The starting design is a nanobody that sits against a DUF6471 domain-containing protein from Burkholderiales, touching it with all three CDR loops.

Target sequence: MNWHEQAKQVLRAELVRRGVSVPELAQRLSLLGLEEAPDSLAVKISRGRFQLSFFLQCMSAIGADSVMIGVPRDDHQGEERENTNAPALKAKGNRPASS

Starting nanobody: QVQLQESGGGLVQAGGSLRLSCAASGSTFNILKTGWYRQAPGKEREQVAGISRLGTTKYADSVKGRFTISRDNDTVYLQMNSLKPEDTAVYYCAAVAIDRARGNKLTQYWGQGTQVTVSS

This is the structural model for those sequences.
């Protein structure tokens, strides 16, 4: 449903897999030559509107030579409704991905 | 692992120039940033210049306009012009790199240093 949430989750999963916190990612991006304050970086990641080029820079900074990304399939809305009381994620952000 | 070897130091008259080289070998694709540091007797080691993987440079105020850092593949250079006796120090190359043997932690690697002596 929410492609921005999906992008956020993909980036966060790679950070977790490699044990890199958001403050540490900011430091590594700065070493690469991409200046980003930790708070600004956290917001950018949380919004999920970053460009693929930014994602690739993050992967480079954490040592990810290749990344396997599962693209969500069409949601079969009728087949996953076994628990209608599950909390719904409501993430709203309409800012452009490019800066 | 990354190994760094400095060269190009020596004795030079004030106002002269020297060019230092830092050749990196080993897992050089893991390097995020390379820099030059110097340490004069009785002083703390200080960063002189740095160059990031993306090419961003920075310089200590004391060397701006006189020193230029650059990179060609795995070799980083420091061009030092208008040298002053105050520039006399051991110059070290250092690189910050991803250490895959340590769970992709950052490690800073150092060269052995090269002496620069500027006589008046």
């Amino acid at each position: 449903m929410n492609w921005h949430e999906q992008a956020k989750q993909v980036l966060r999963a790679e950070l977790v897999r490699r044990g890199v916190s958001v403050p540490e990612l900011a430091q590594r991006l700065s070493l690469l030559g991409l200046e980003e304050a930790p708070d600004s970086l956290a917001v950018k990641i949380s919004r999920g509107r970053f460009q693929l080029s930014f994602f690739l820079q993050c992967m480079s900074a954490i040592g990810a030579d290749s990344v396997m990304i599962g693209v969500p399939r069409d949601d079969h809305q009728g087949e996953e409704r076994e628990n209608t009381n599950a909390p719904a994620l409501k993430a709203k952000g309409n800012r452009p991905a490019s800066s | 692992q990354v190994q760094l070897q400095e060269s190009g130091g020596g004795l030079v008259q004030a106002g002269g120039s020297l060019r230092l080289s830092c050749a990196a070998s080993g897992s050089t694709f893991n390097i995020l940033k390379t820099g030059w540091y110097r340490q004069a007797p009785g002083k703390e080691r200080e960063q002189v210049a740095g160059i990031s993987r993306l090419g961003t440079t920075k310089y200590a105020d004391s060397v701006k306009g006189r020193f230029t850092i650059s990179r060609d593949n795995d070799t980083v250079y420091l061009q030092m012009n208008s040298l002053k006796p105050e520039d006399t120090a051991v110059y070290y190359c250092a690189a910050v790199a991803i250490d895959r043997a340590r769970g992709n932690k950052l490690t800073q690697y150092w060269g052995q240093g090269t002496q620069v002596t500027v006589s008046s």

Every structure and every change in binding described here comes from prediction, with nothing measured at the bench. Residues are numbered sequentially along each chain, without an antibody numbering scheme.

In CDR1, the binder's L32 packs against the target's helical leucines L31 and L32, and the binder's K33 also meets L31. In CDR2, S52 and L54 both rest on target L32 and hydrogen-bond to its backbone, L54 through its own main chain. L54 also reaches target L34, while the binder's R53 lies against target L32 and hydrogen-bonds to target S60. In CDR3, I98 covers target A61, I62 and G63, and R100 bonds to the G63 backbone and forms a salt bridge with target D65. The binder's N104 and L106 engage target R28, through a backbone hydrogen bond and packing respectively. Substitutions are always in the binder, and each trial is made on, and compared with, the best design so far, the incumbent.

Trial 1 combines S52D and L54P in CDR2, and predicted binding is much weaker. Both original residues bonded to the backbone of target L32, and the variant has no reliable pose. Aspartate brings charge beside a leucine and proline has no backbone NH, so either could be responsible.

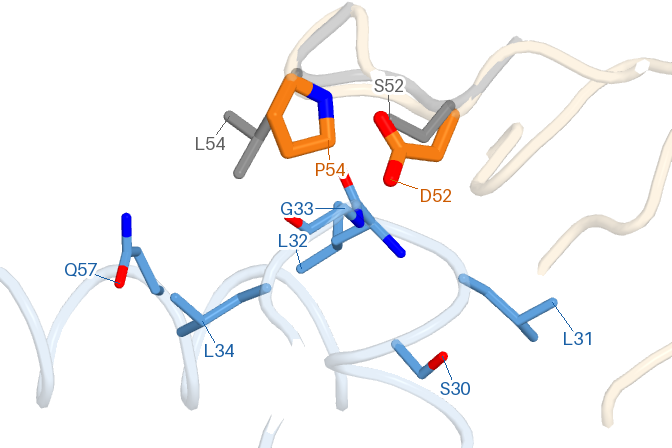
S52D and L54P laid onto the earlier pose near target L32, G33 and L34, with old side chains gray, new ones orange and target residues blue. These views use one predicted model apiece and draw its polar contacts as dashes; only those that persist from model to model count as bonds in the text.

Trial 2, S52M with L106F, is computed to be strongly unfavorable. Methionine lacks the hydroxyl of serine, and phenylalanine puts a rigid ring where leucine lay against target R28. The model cannot place this binder with confidence, and the two effects cannot be separated.

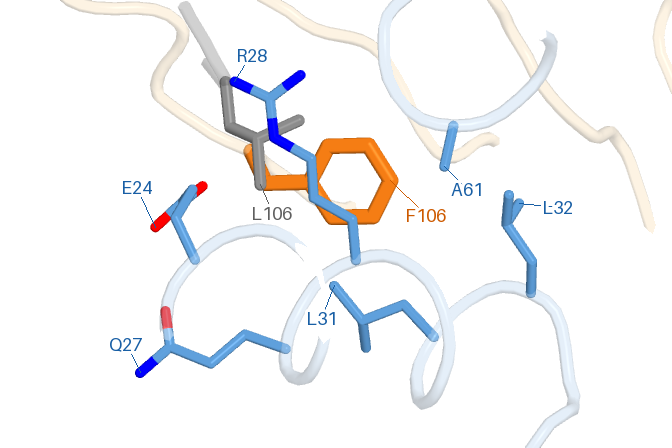
L106F beside target E24, Q27, R28 and L31.

Trial 3 makes L106Y alone, and predicted affinity is far lower. Leucine's packing on target R28 gives way to an uncertain pose. Aromatic rings often stack well on arginine, but this site seems to suit the smaller, branched side chain.

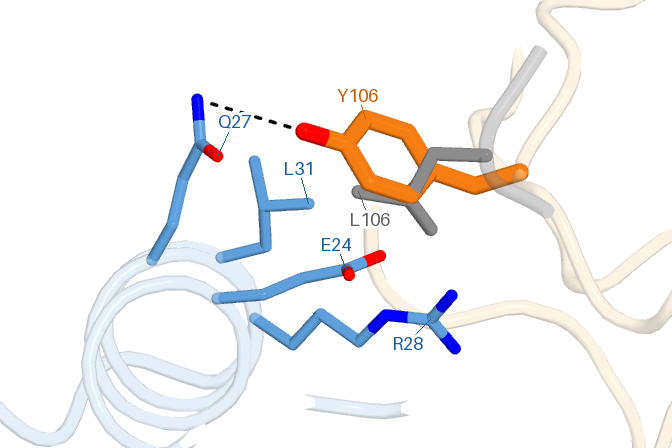
L106Y with target E24, Q27, R28 and L31.

With L54E and L106G in trial 4, predicted binding weakens sharply. No dependable pose emerges, though both changes plausibly cost nonpolar contact: glutamate brings a charge to target L32 and L34, and glycine leaves no side chain to lie on target R28.

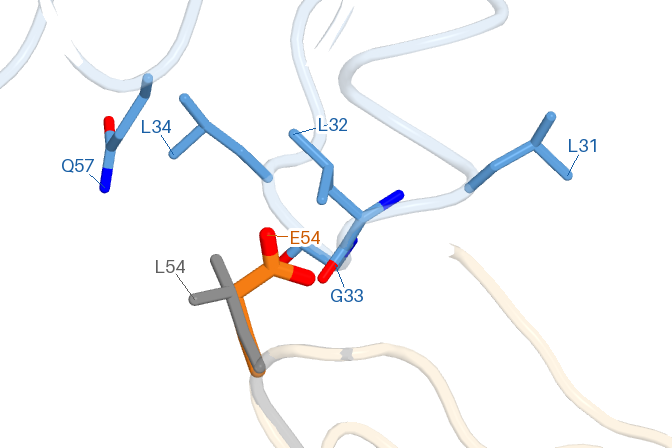
L54E overlaid on the earlier pose, near target L32, L34 and Q57.

Trial 5 introduces L32Y in CDR1, which is computed to be very unfavorable. The binder's leucine nestled against target L31 and L32, whereas the tyrosine variant finds no convincing placement. A long ring with a polar tip may not fit this aliphatic patch.

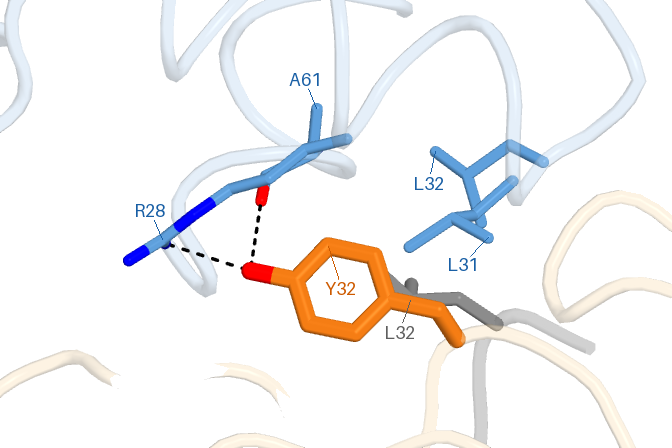
Binder L32Y facing target R28, L31, L32 and A61.

Trial 6 pairs T56Y with T107A, and predicted binding is stronger. In CDR2, threonine only grazed target G33, but tyrosine spreads over target L32, G33 and L34, where the helix gives way to a loop. Glycine leaves the backbone exposed, a natural resting place for a flat ring. The binder's R53 gains a hydrogen bond to the target S60 backbone, while its L32 loses target L31 and its L54 loses the main-chain bond. Position 107 in CDR3 makes no lasting contact before or after, so tyrosine is the likelier contributor, though it is not tested alone. Both substitutions enter the incumbent.

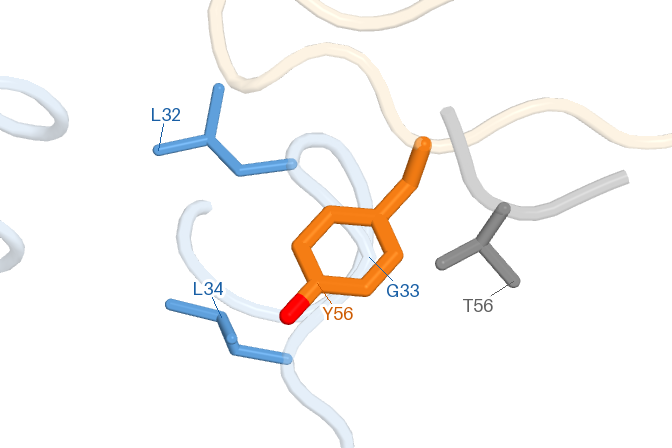
T56Y alongside target L32, G33 and L34.

In trial 7, I98R and L106V together give a much lower predicted affinity. In the incumbent these CDR3 residues pack on target I62 and R28 respectively; the variant's pose is unresolved. A charge beside isoleucine and a shorter reach toward arginine are both possible causes.

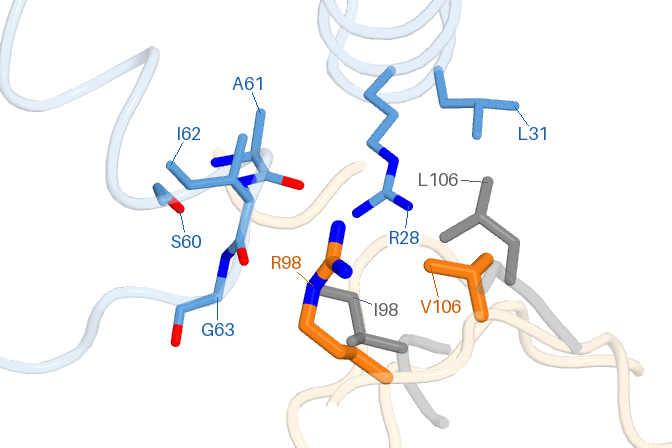
I98R and L106V superposed on the earlier pose, with target R28, A61, I62 and G63.

Trial 8 brings K33Y and L106A, and predicted binding is far weaker. The lysine only brushes target L31 in the incumbent, while the leucine supplies packing on target R28 that alanine could hardly match. Without a trustworthy pose or separate variants, the tyrosine's share is unknown.

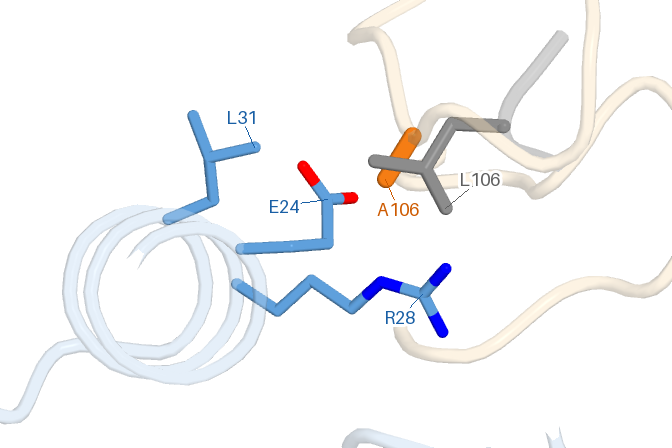
L106A near target E24, R28 and L31.

Trial 9, I98F, is computed to be unfavorable. Isoleucine packs against target I62, whereas phenylalanine lies on G63 instead. The ring apparently trades a snug contact between aliphatic side chains for a shallower one on the neighboring loop.

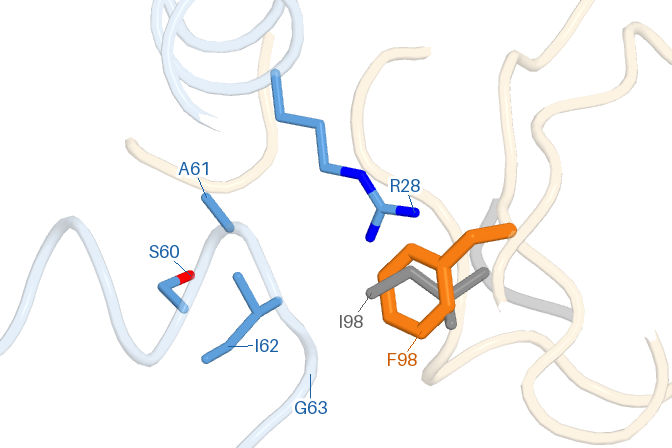
I98F beside target A61, I62 and G63.

For trial 10, F29S in CDR1 and K58N in CDR2, predicted affinity is higher. Phenylalanine had only a fleeting contact with target D65, and neither serine nor either residue at position 58 touches the target consistently. Elsewhere, the binder's L32 regains target L31, and its V96 now packs there too. That suggests a subtle reseating, but the contacts do not explain how it arises or which substitution matters. Both are carried forward.

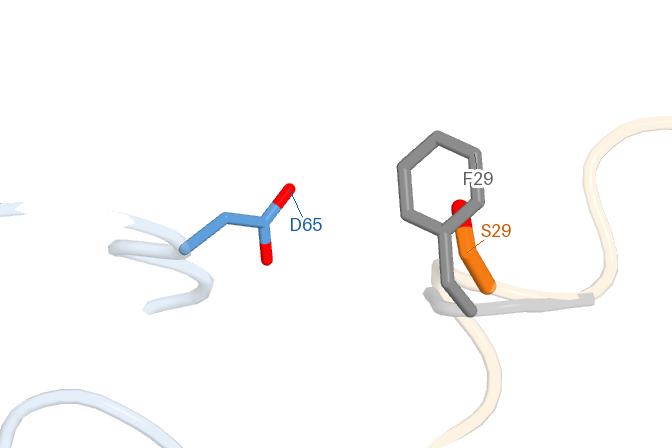
F29S shown with target D65.

Trial 11 makes S52F alone, and predicted binding is much weaker. Serine both touched target L32 and bonded to its backbone; with phenylalanine, the model settles on no clear pose. Together with the aspartate and methionine variants, this suggests a tight space that suits a small hydrogen-bonding side chain.

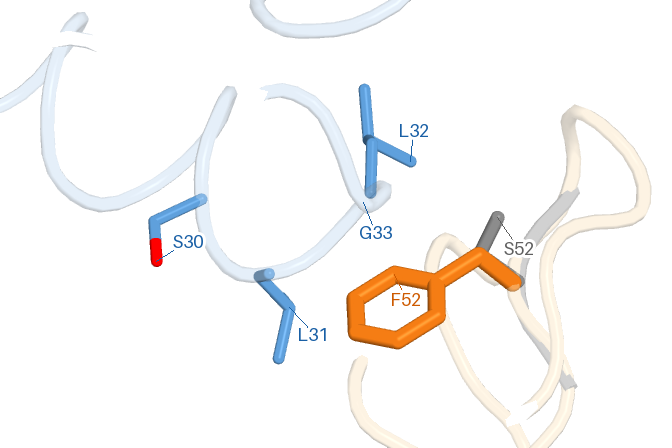
S52F laid onto the earlier pose beside target L31, L32 and G33.

The L32T and L106A pair of trial 12 is computed to be highly unfavorable. It shortens two binder leucines, one on target L31 and L32 and the other on target R28, and leaves the placement uncertain. Lost hydrophobic packing at either site could account for it.

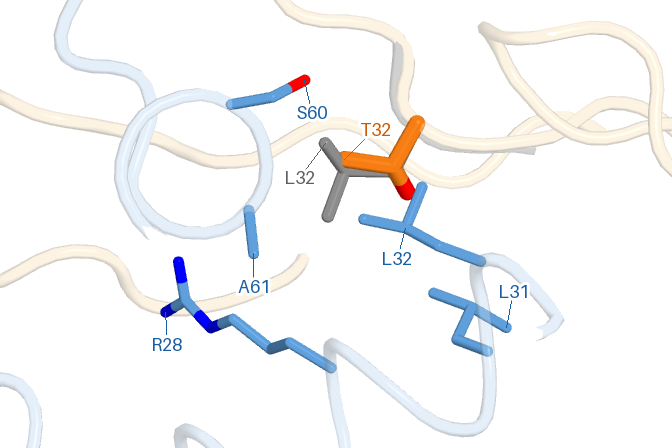
Binder L32T overlaid on the earlier pose, with target R28, L31, L32 and A61.

Trial 13 introduces L54F, and predicted binding is stronger. Phenylalanine keeps leucine's contacts with target L32 and L34 and extends to the helical residues Q57 and S60. The binder's Y56 loses its contact with target L32, but the ring at 54 seems to more than compensate by spanning a broader surface. This variant becomes the incumbent.

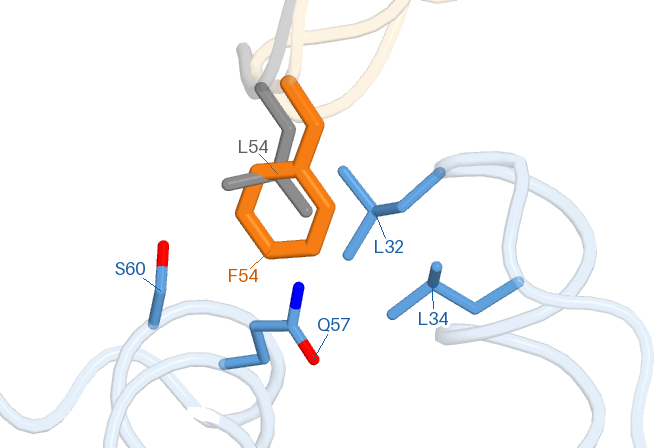
L54F among target L32, L34, Q57 and S60.

Trial 14 changes that position again with F54S, and predicted affinity is far lower. Serine hydrogen-bonds to the target L32 backbone but gives up all the ring's packing. Although the binder's Y56 returns to target L32, the binder's L32 loses that same residue, S52 loses its backbone bond, and R53 loses a bond to target S60. Nonpolar bulk at 54 therefore appears to steady the surrounding interface.

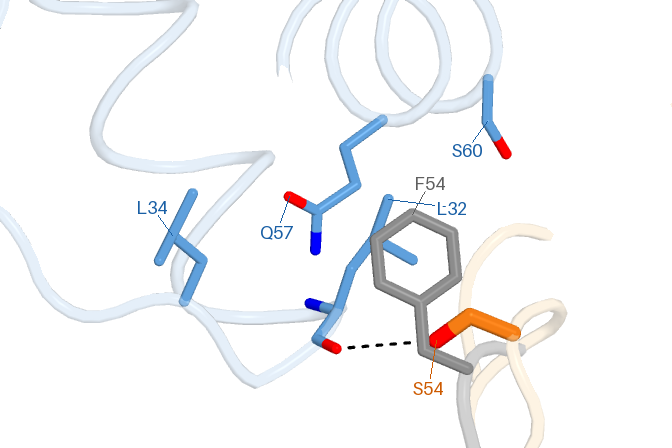
F54S with target L32, L34, Q57 and S60.

Trial 15, N104Q with L106Q, is computed to be strongly unfavorable. Glutamine at 104 keeps the backbone bond to target R28, but merely packs on target R18, whose backbone the asparagine bonds to in the incumbent. At 106, firm packing on R28 dwindles to glancing contacts with target Q27, R28 and L31. Both losses may contribute.

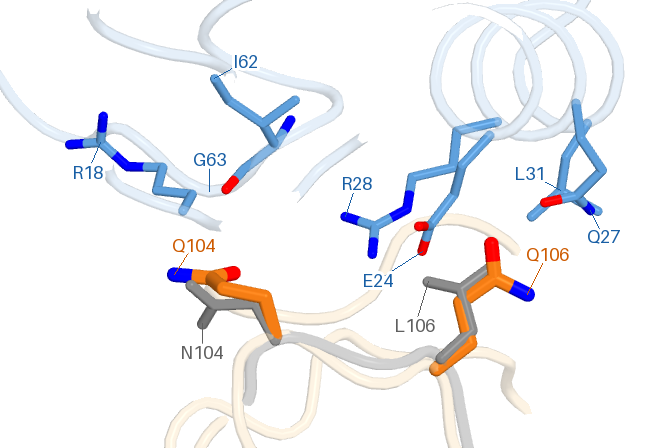
N104Q and L106Q near target R18, Q27, R28 and L31.

With L32V in trial 16, predicted binding is much weaker. The binder's leucine packs on target L32, while the valine variant has no well-defined pose. Since both larger tyrosine and smaller valine fare badly on their own, leucine's particular length and shape probably matter more than hydrophobicity alone.

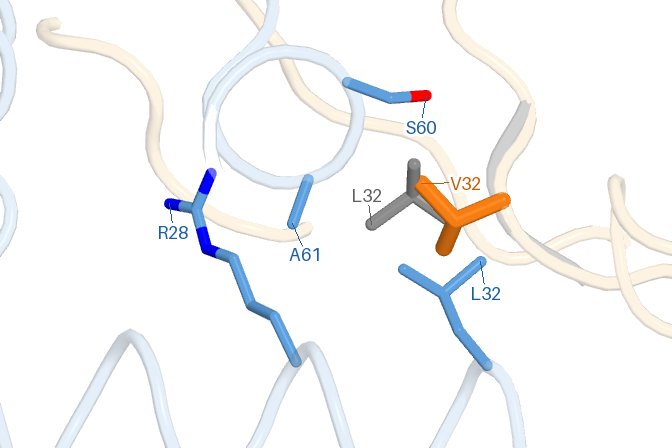
Binder L32V superposed on the earlier pose, near target R28, L32, S60 and A61.

The best design is the one from trial 13, carrying F29S, L54F, T56Y, K58N and T107A. Its interface is confidently modelled, and its predicted binding is far stronger than that of the starting nanobody.

Final sequence: QVQLQESGGGLVQAGGSLRLSCAASGSTSNILKTGWYRQAPGKEREQVAGISRFGYTNYADSVKGRFTISRDNDTVYLQMNSLKPEDTAVYYCAAVAIDRARGNKLAQYWGQGTQVTVSS

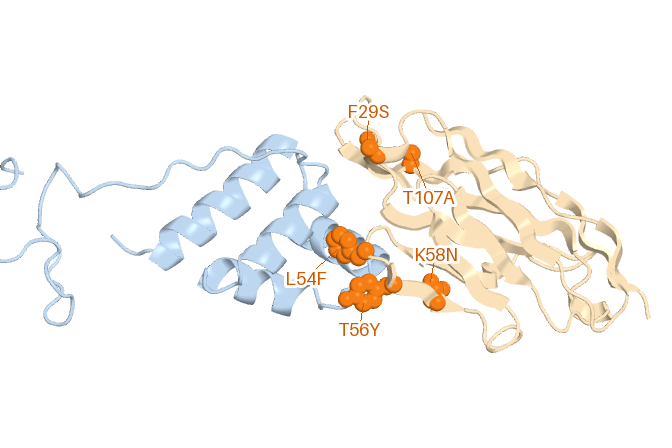
The whole final complex, with the target pale blue, the binder pale orange and side chains that differ from the start as orange spheres.

The predictions favor a binder that closely encloses the target's L31 to L34 stretch. That means leucine at binder position 32 and a small serine at 52 against target L32, with binder K33 and V96 on target L31. Aromatic bulk is favored at the edge of this patch: phenylalanine at 54, reaching target Q57 and S60, and probably tyrosine at 56, over target G33 and L34. In CDR3, the preference is for branched aliphatic side chains, I98 on target I62 and L106 on target R28. Every variant that replaces L106 fares far worse, although only tyrosine is tried alone.

Around this core, the best model keeps polar links from binder R53 to target S60, R100 to G63 and D65, and N104 to R18 and R28, though none of these binder residues is varied on its own. The predictions argue against the rings tried at binder positions 32, 52, 98 and 106, against shortening the side chain at 32, and against trading the packing at 54 for a small polar residue. Charges on the nonpolar patches also look unpromising, with the caveat that they appear only in paired substitutions.